# Side-chain swaps in a minibinder against an Hpt domain-containing protein

The target is an Hpt domain-containing protein from Magnetococcales.

Target sequence: MSSQGGERCINHEKLHHLRLETGTGFERVLALFLKNLPGRLSALSEAWLGNDRLLLRQTAHKLKGTSATFCADDFSLLCAQLEKSAEEAPAEHIEQLLQQVAAEGEQVRIALHDLLLQTLAER

Starting binder sequence: SLERTILKFFDAMARLGEKNSEEVAANLAHYFIKFKKAIGGNEDKVEALIYVLMDFFDVDDDDIKKEFLDAIKNDDEEKLVELLKKAAEKA

Every structure and change in binding described here is a computed prediction, not a measurement.

## Round 1: D11Y

With the starting design as the reference, the first swap is D11Y. D11, in binder helix 1, hydrogen bonds to the backbone of target G25.

The variant is far inferior by the score and is dropped. No reliable pose emerges. A bulky ring probably cannot replace a short carboxylate so close to the target's main chain.

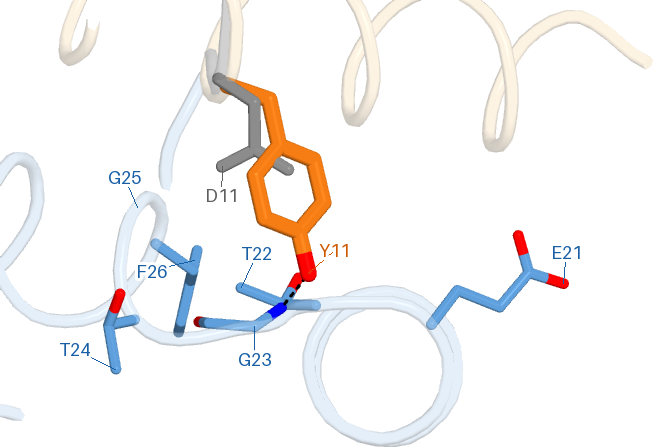
D11Y near target G23, T24, G25 and F26, with the old side chain gray, the new one orange and target residues blue. Each close-up shows one of several predicted models, with close polar atoms joined by dashes; some don't hold up in repeat predictions, and the text doesn't count them.

## Round 2: L7P

Binder L7, also in helix 1, rests against target L18 and F26.

By the score, L7P is inferior, and leucine stays. The pose shifts: proline touches target L18 and E21, binder F10 trades target G25 and F26 for L18, T22 and F70, and binder D11 loses its hydrogen bond. Proline lacks leucine's reach and may distort the helix.

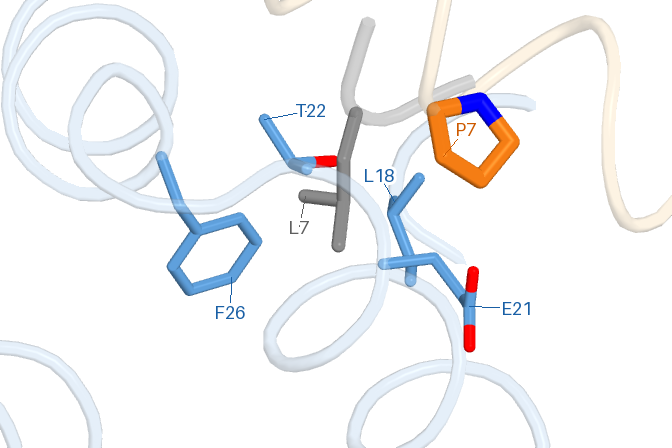
L7P with target L18, E21, T22 and F26.

## Round 3: L7F

L7F puts an aromatic ring in place of the leucine that meets target L18 and F26.

This swap is inferior by the score and is set aside. The ring keeps both partners and adds target L15, while binder F10 gains target F70. However, binder F10 and D11 lose target G25, and binder A14 leaves target R28. The extra bulk may pry the helix away.

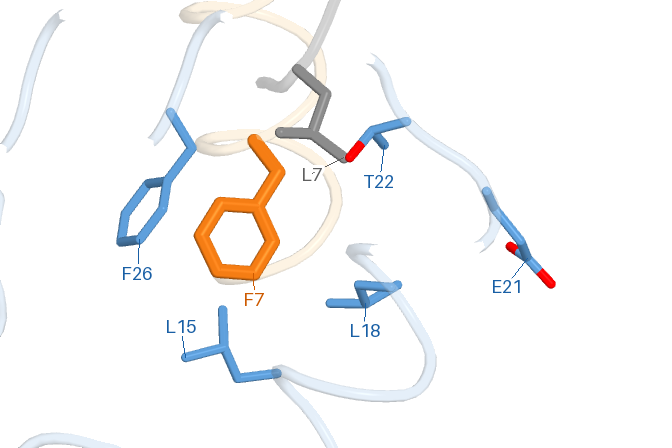
L7F among target L15, L18, E21, T22 and F26.

## Round 4: E47A

E47, in binder helix 3, hydrogen bonds to target H61.

The score marks E47A as far inferior, so glutamate remains. The complex cannot be placed with confidence. Alanine has no side-chain group to accept a hydrogen bond, suggesting that this polar link helps position the helix.

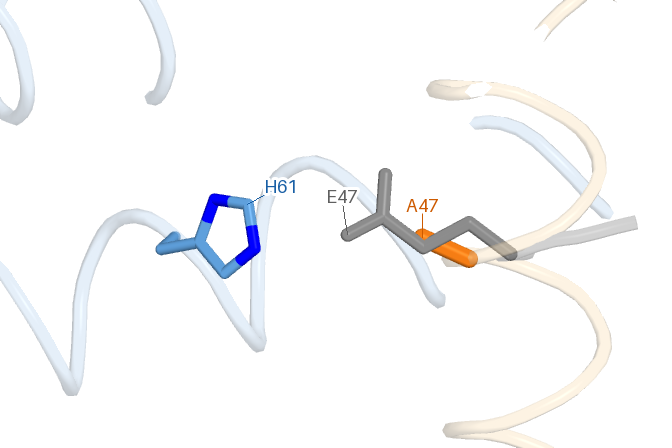
E47A opposite target H61.

## Round 5: E3M

Binder E3, near the start of helix 1, only grazes target L18.

E3M is about level by the score, and the reference stands. Methionine settles against target I10 and K14, while binder D60 loses its salt bridge to target K62. The gain and loss may offset each other.

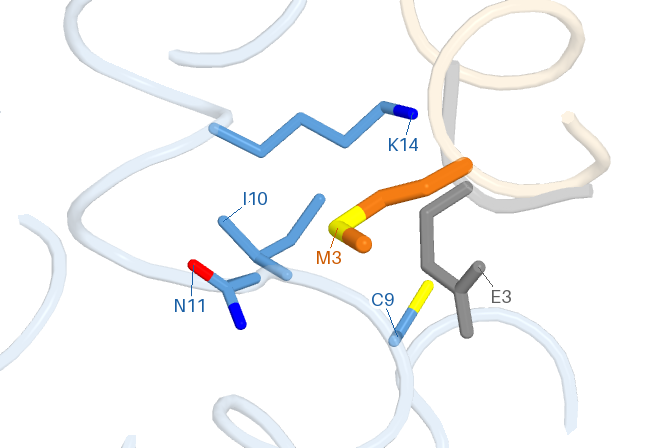
E3M near target C9, I10, N11 and K14, with the old binder laid onto the new pose.

## Round 6: E47R and F56Q

Both swaps fall in binder helix 3, where E47 bonds to target H61 and F56 lies against target V29 and L32.

The pair is far inferior by the score and is discarded. There is no dependable pose. Arginine reverses the charge facing target H61, and glutamine brings a polar group to a hydrophobic patch. Either could be responsible.

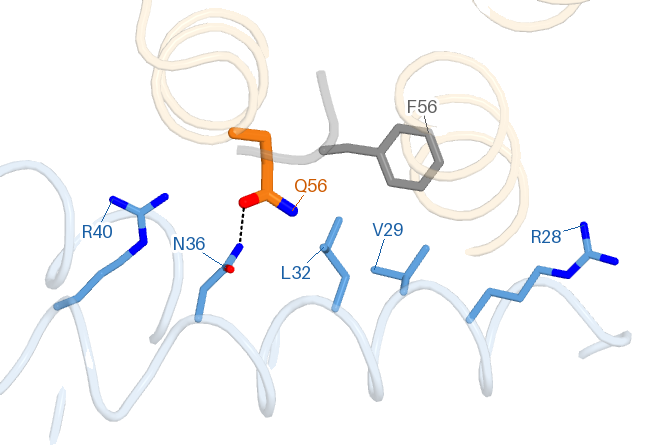
F56Q with target R28, V29, L32, N36 and R40.

## Round 7: D11F

D11F replaces the binder aspartate that bonds to the backbone of target G25.

By the score the result is far inferior, and aspartate stays. As with tyrosine, the pose is unresolved. Both rings remove the carboxylate and add bulk, so lost bonding, crowding or both may explain it.

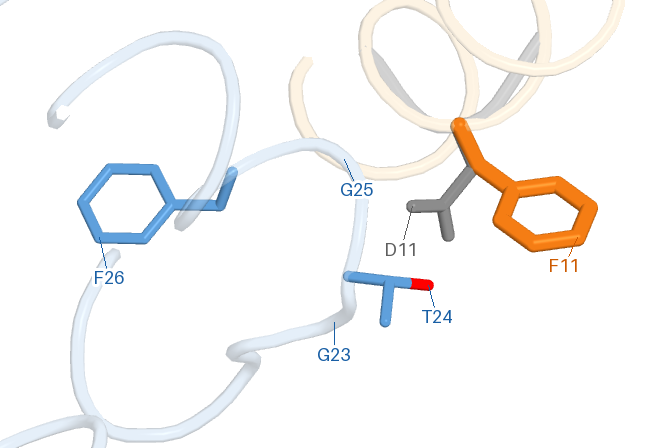
D11F near target G23, T24, G25 and F26, with the variant laid onto the earlier design's pose.

## Round 8: A14T

A14, in binder helix 1, sits against target R28.

A14T is superior by the score and becomes the reference. Threonine touches the same arginine and gains no partner, so the contacts do not explain the improvement. Its slightly larger side chain may simply fit more snugly.

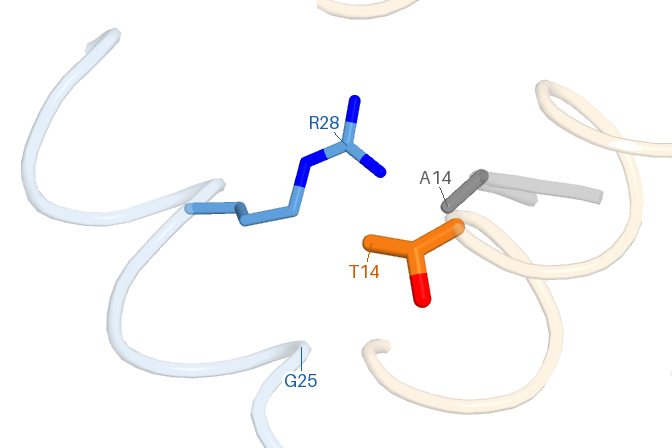
A14T beside target G25 and R28.

## Round 9: F56H

F56H changes the binder ring that covers target V29 and L32.

The variant comes out far inferior by the score and is not kept. It has no trustworthy pose. Histidine is aromatic but smaller and more polar, which suggests that these aliphatic target residues need hydrophobic surface more than a ring as such.

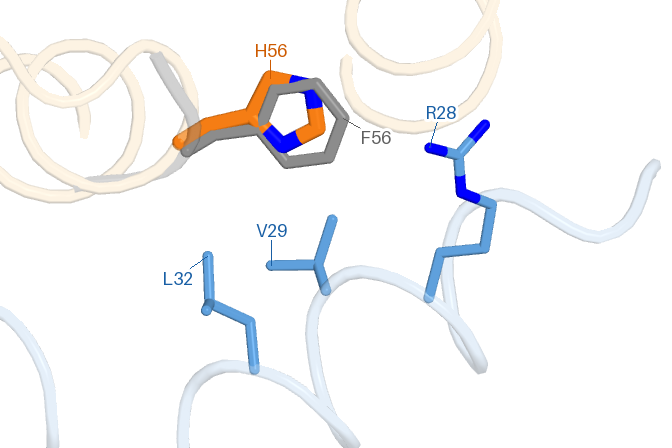
F56H with target R28, V29 and L32, the variant laid onto the earlier design's pose.

## Round 10: D55S

In the reference, D55 of binder helix 3 forms salt bridges with target R40 and K62.

D55S is far inferior by the score, leaving the reference unchanged. The prediction finds no convincing arrangement. Serine is short and neutral, and probably cannot stand in for an acid that pairs with two positive charges.

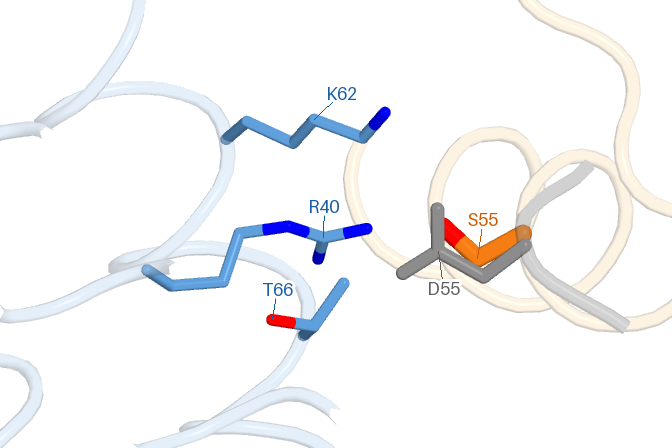
D55S near target R40, K62 and T66, with the variant laid onto the earlier design's pose.

## Round 11: F10L and E18F

In binder helix 1, F10 contacts target G25, F26 and V29, and E18 forms a salt bridge with target R28.

Together the swaps are far inferior by the score, and neither is retained. The pose moves, leaving binder L10 with only target V29 and binder F18 with no stable partner. Binder D11 loses its contacts with target G23. Binder L7 exchanges target L15 for V29 and T69, and binder R4 reaches target E21. Reduced packing and the missing salt bridge could both contribute.

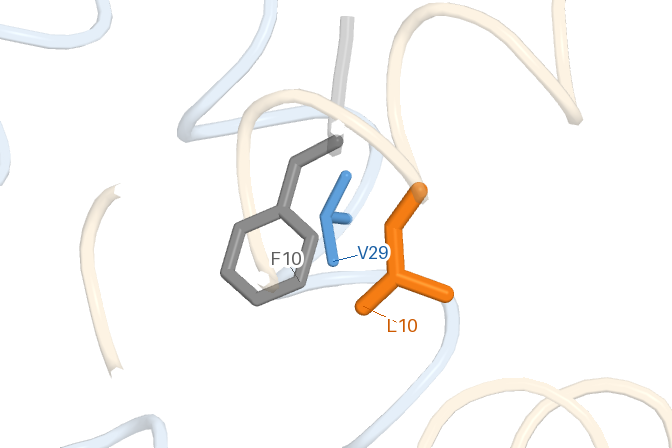
F10L beside target V29, with the old binder laid onto the new pose.

## Round 12: E18L and F56E

These swaps replace binder E18, which pairs with target R28, and binder F56, which covers target V29 and L32.

The score rates the combination far inferior, and it is dropped. No credible pose is found. One swap removes a charge pair and the other puts a charge against hydrophobic residues; their effects cannot be separated.

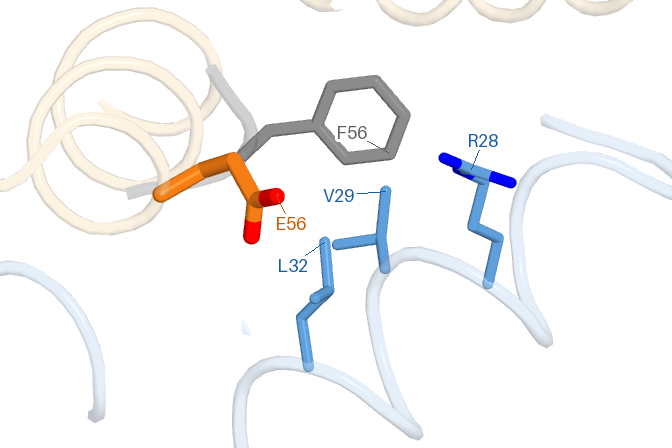
F56E facing target R28, V29 and L32.

## Round 13: L7F

L7F is now tried with binder T14 present. Here binder L7 touches target L15, L18, T22 and F26.

It is again inferior by the score, so leucine is kept. Phenylalanine meets the same four residues, and the contacts offer no explanation. Alongside the proline result, this suggests that leucine's size and shape suit the site.

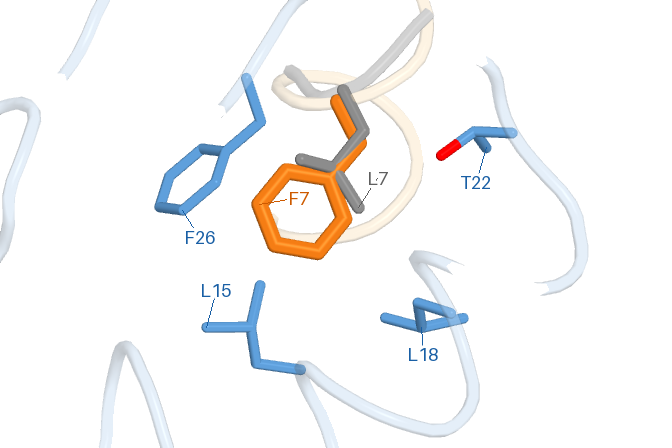
L7F with target L15, L18, T22 and F26.

## Round 14: F56W

F56W enlarges the binder ring lying on target V29 and L32.

By the score this variant is superior, and it becomes the reference. Tryptophan keeps both contacts and extends to target R28. Elsewhere, binder K8 bonds to the backbone of target E21, binder K45 comes against the like-charged target R8, and binder Y51 loses a hydrogen bond to target H61. A broader, mostly nonpolar face probably covers the patch better, consistent with the polar replacements tried here.

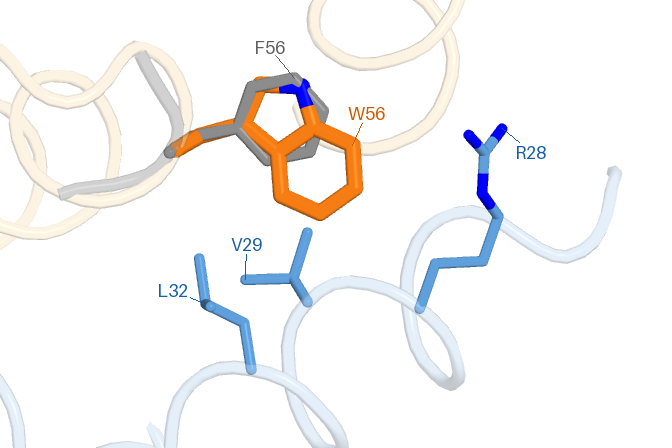
F56W against target R28, V29 and L32.

## Round 15: I6K and I39V

I6, in binder helix 1, touches target R8 and I10. I39, in binder helix 2, has no lasting target contact.

The pair is superior by the score, and both swaps enter the reference. Binder K6 hydrogen bonds to the backbone of target T69, while binder V39 still makes no stable contact. Binder E3 moves from target I10 to L18, and binder F10 gains target T69. Binder L7 loses target L15, and binder K8 loses its bond to target E21. Lysine's new bond is a plausible cause, but neither swap is tested alone.

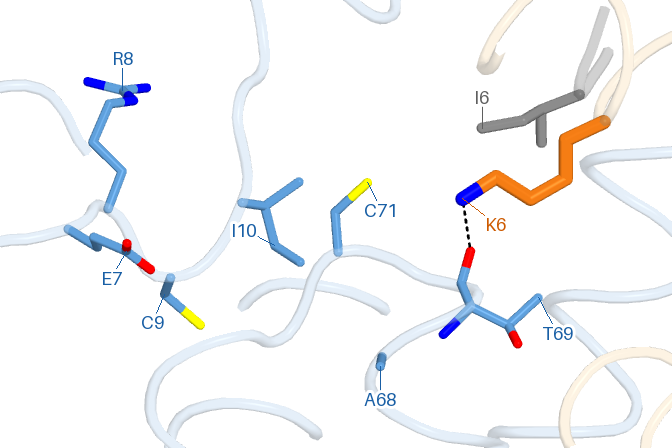
I6K with target R8, I10, A68, T69 and C71.

## Round 16: E3M

Binder E3 now lies against target K14 and L18 and forms a salt bridge with that lysine.

With E3M, the score is essentially unchanged, and glutamate stays. Methionine retains only target L18. Both tests of this swap suggest that the position tolerates a long side chain, charged or not.

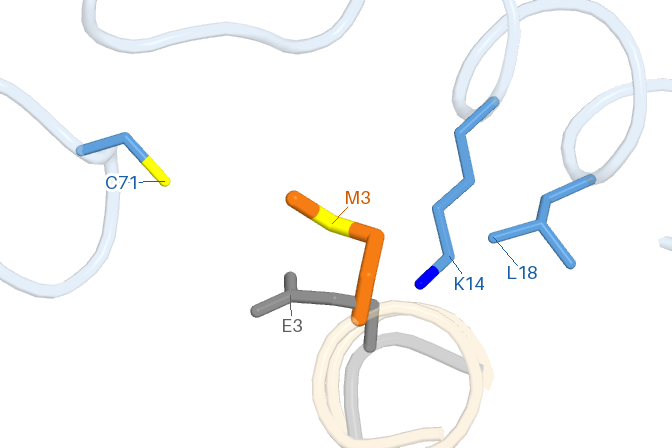
E3M near target K14, L18 and C71.

## Round 17: L49S

L49, in binder helix 3, makes only glancing contact with target T69.

L49S proves far inferior by the score and is rejected. The pose is too uncertain to interpret, and so slight a contact does not account for the drop. Leucine may instead support the binder's own helix packing, which a small polar residue would weaken.

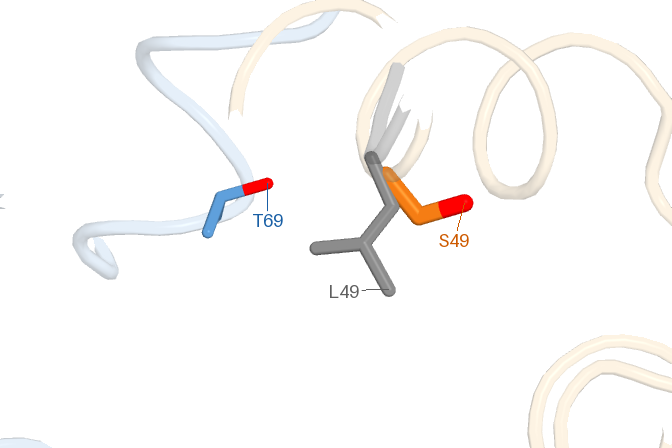
L49S near target T69.

## Round 18: E18D

E18D shortens the binder acid that pairs with target R28.

The variant is roughly tied with the reference by the score and is not adopted. Aspartate preserves the salt bridge, so the flexible arginine apparently accommodates either length.

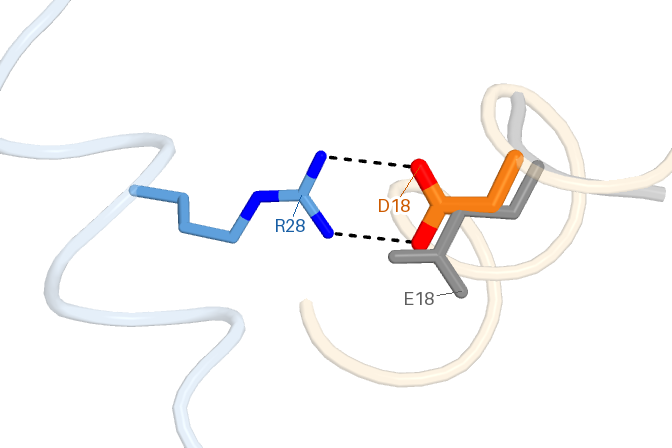
E18D paired with target R28.

## Round 19: F10L and L49A

Binder F10 now contacts target G25, F26, V29, T69 and F70, while binder L49 just brushes target T69.

This combination is far inferior by the score, and the reference holds. No reliable pose results. Both swaps remove hydrophobic bulk, one at the interface and one possibly within the binder, and neither can be singled out.

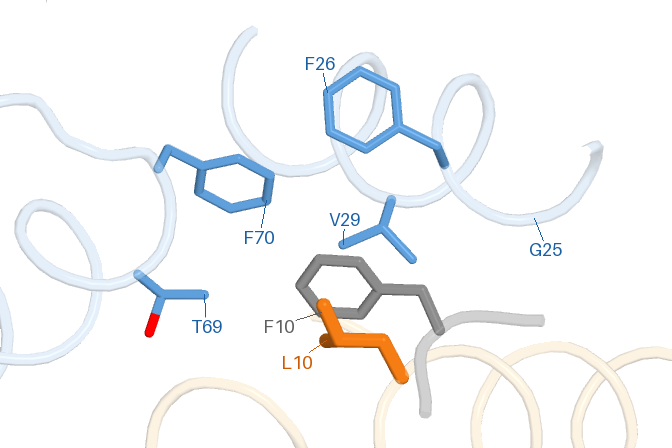
F10L with target G25, F26, V29, T69 and F70.

## The resulting design

The best design is the reference from round 15, carrying I6K, A14T, I39V and F56W. It is far superior to the start by the score, and its interface is predicted with confidence.

Final binder sequence: SLERTKLKFFDAMTRLGEKNSEEVAANLAHYFIKFKKAVGGNEDKVEALIYVLMDWFDVDDDDIKKEFLDAIKNDDEEKLVELLKKAAEKA

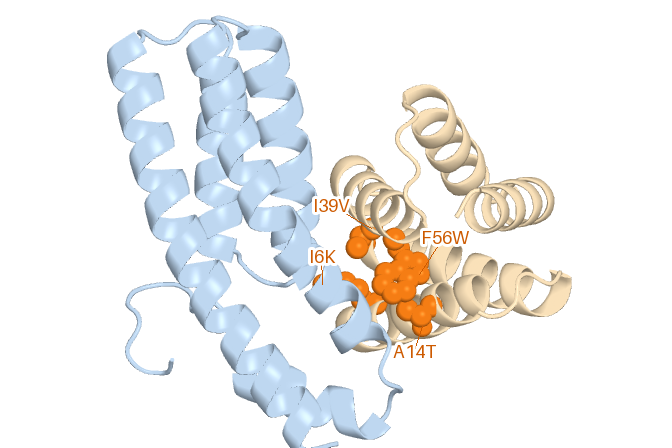
The final complex, with the target pale blue, the binder pale orange and side chains that differ from the start as orange spheres.

## What this target wants from a binder

The predictions favor hydrophobic packing from binder helices 1 and 3, held in place by specific polar contacts. Binder position 7 suits leucine, against target L18, T22 and F26. Position 56 suits a large hydrophobic ring, with tryptophan the best tried, over target R28, V29 and L32. Binder F10 spans target F26, V29, T69 and F70 and looks worth keeping, though it is only ever changed alongside another residue. At position 14, threonine is preferred to alanine beside target R28.

The favored polar anchors are binder D11 at the backbone of target G25, binder E47 at target H61, and binder D55 between target R40 and K62. Either acid at binder position 18 pairs with target R28. Binder K6 reaches the backbone of target T69, although its benefit is not separated from that of I39V. Binder position 3 accepts glutamate or methionine.

On the binder, the predictions argue against aromatic rings at 11, proline or phenylalanine at 7, smaller polar residues at 56, and removing the acids at 47 or 55. They also argue against shrinking L49, even though it hardly meets the target.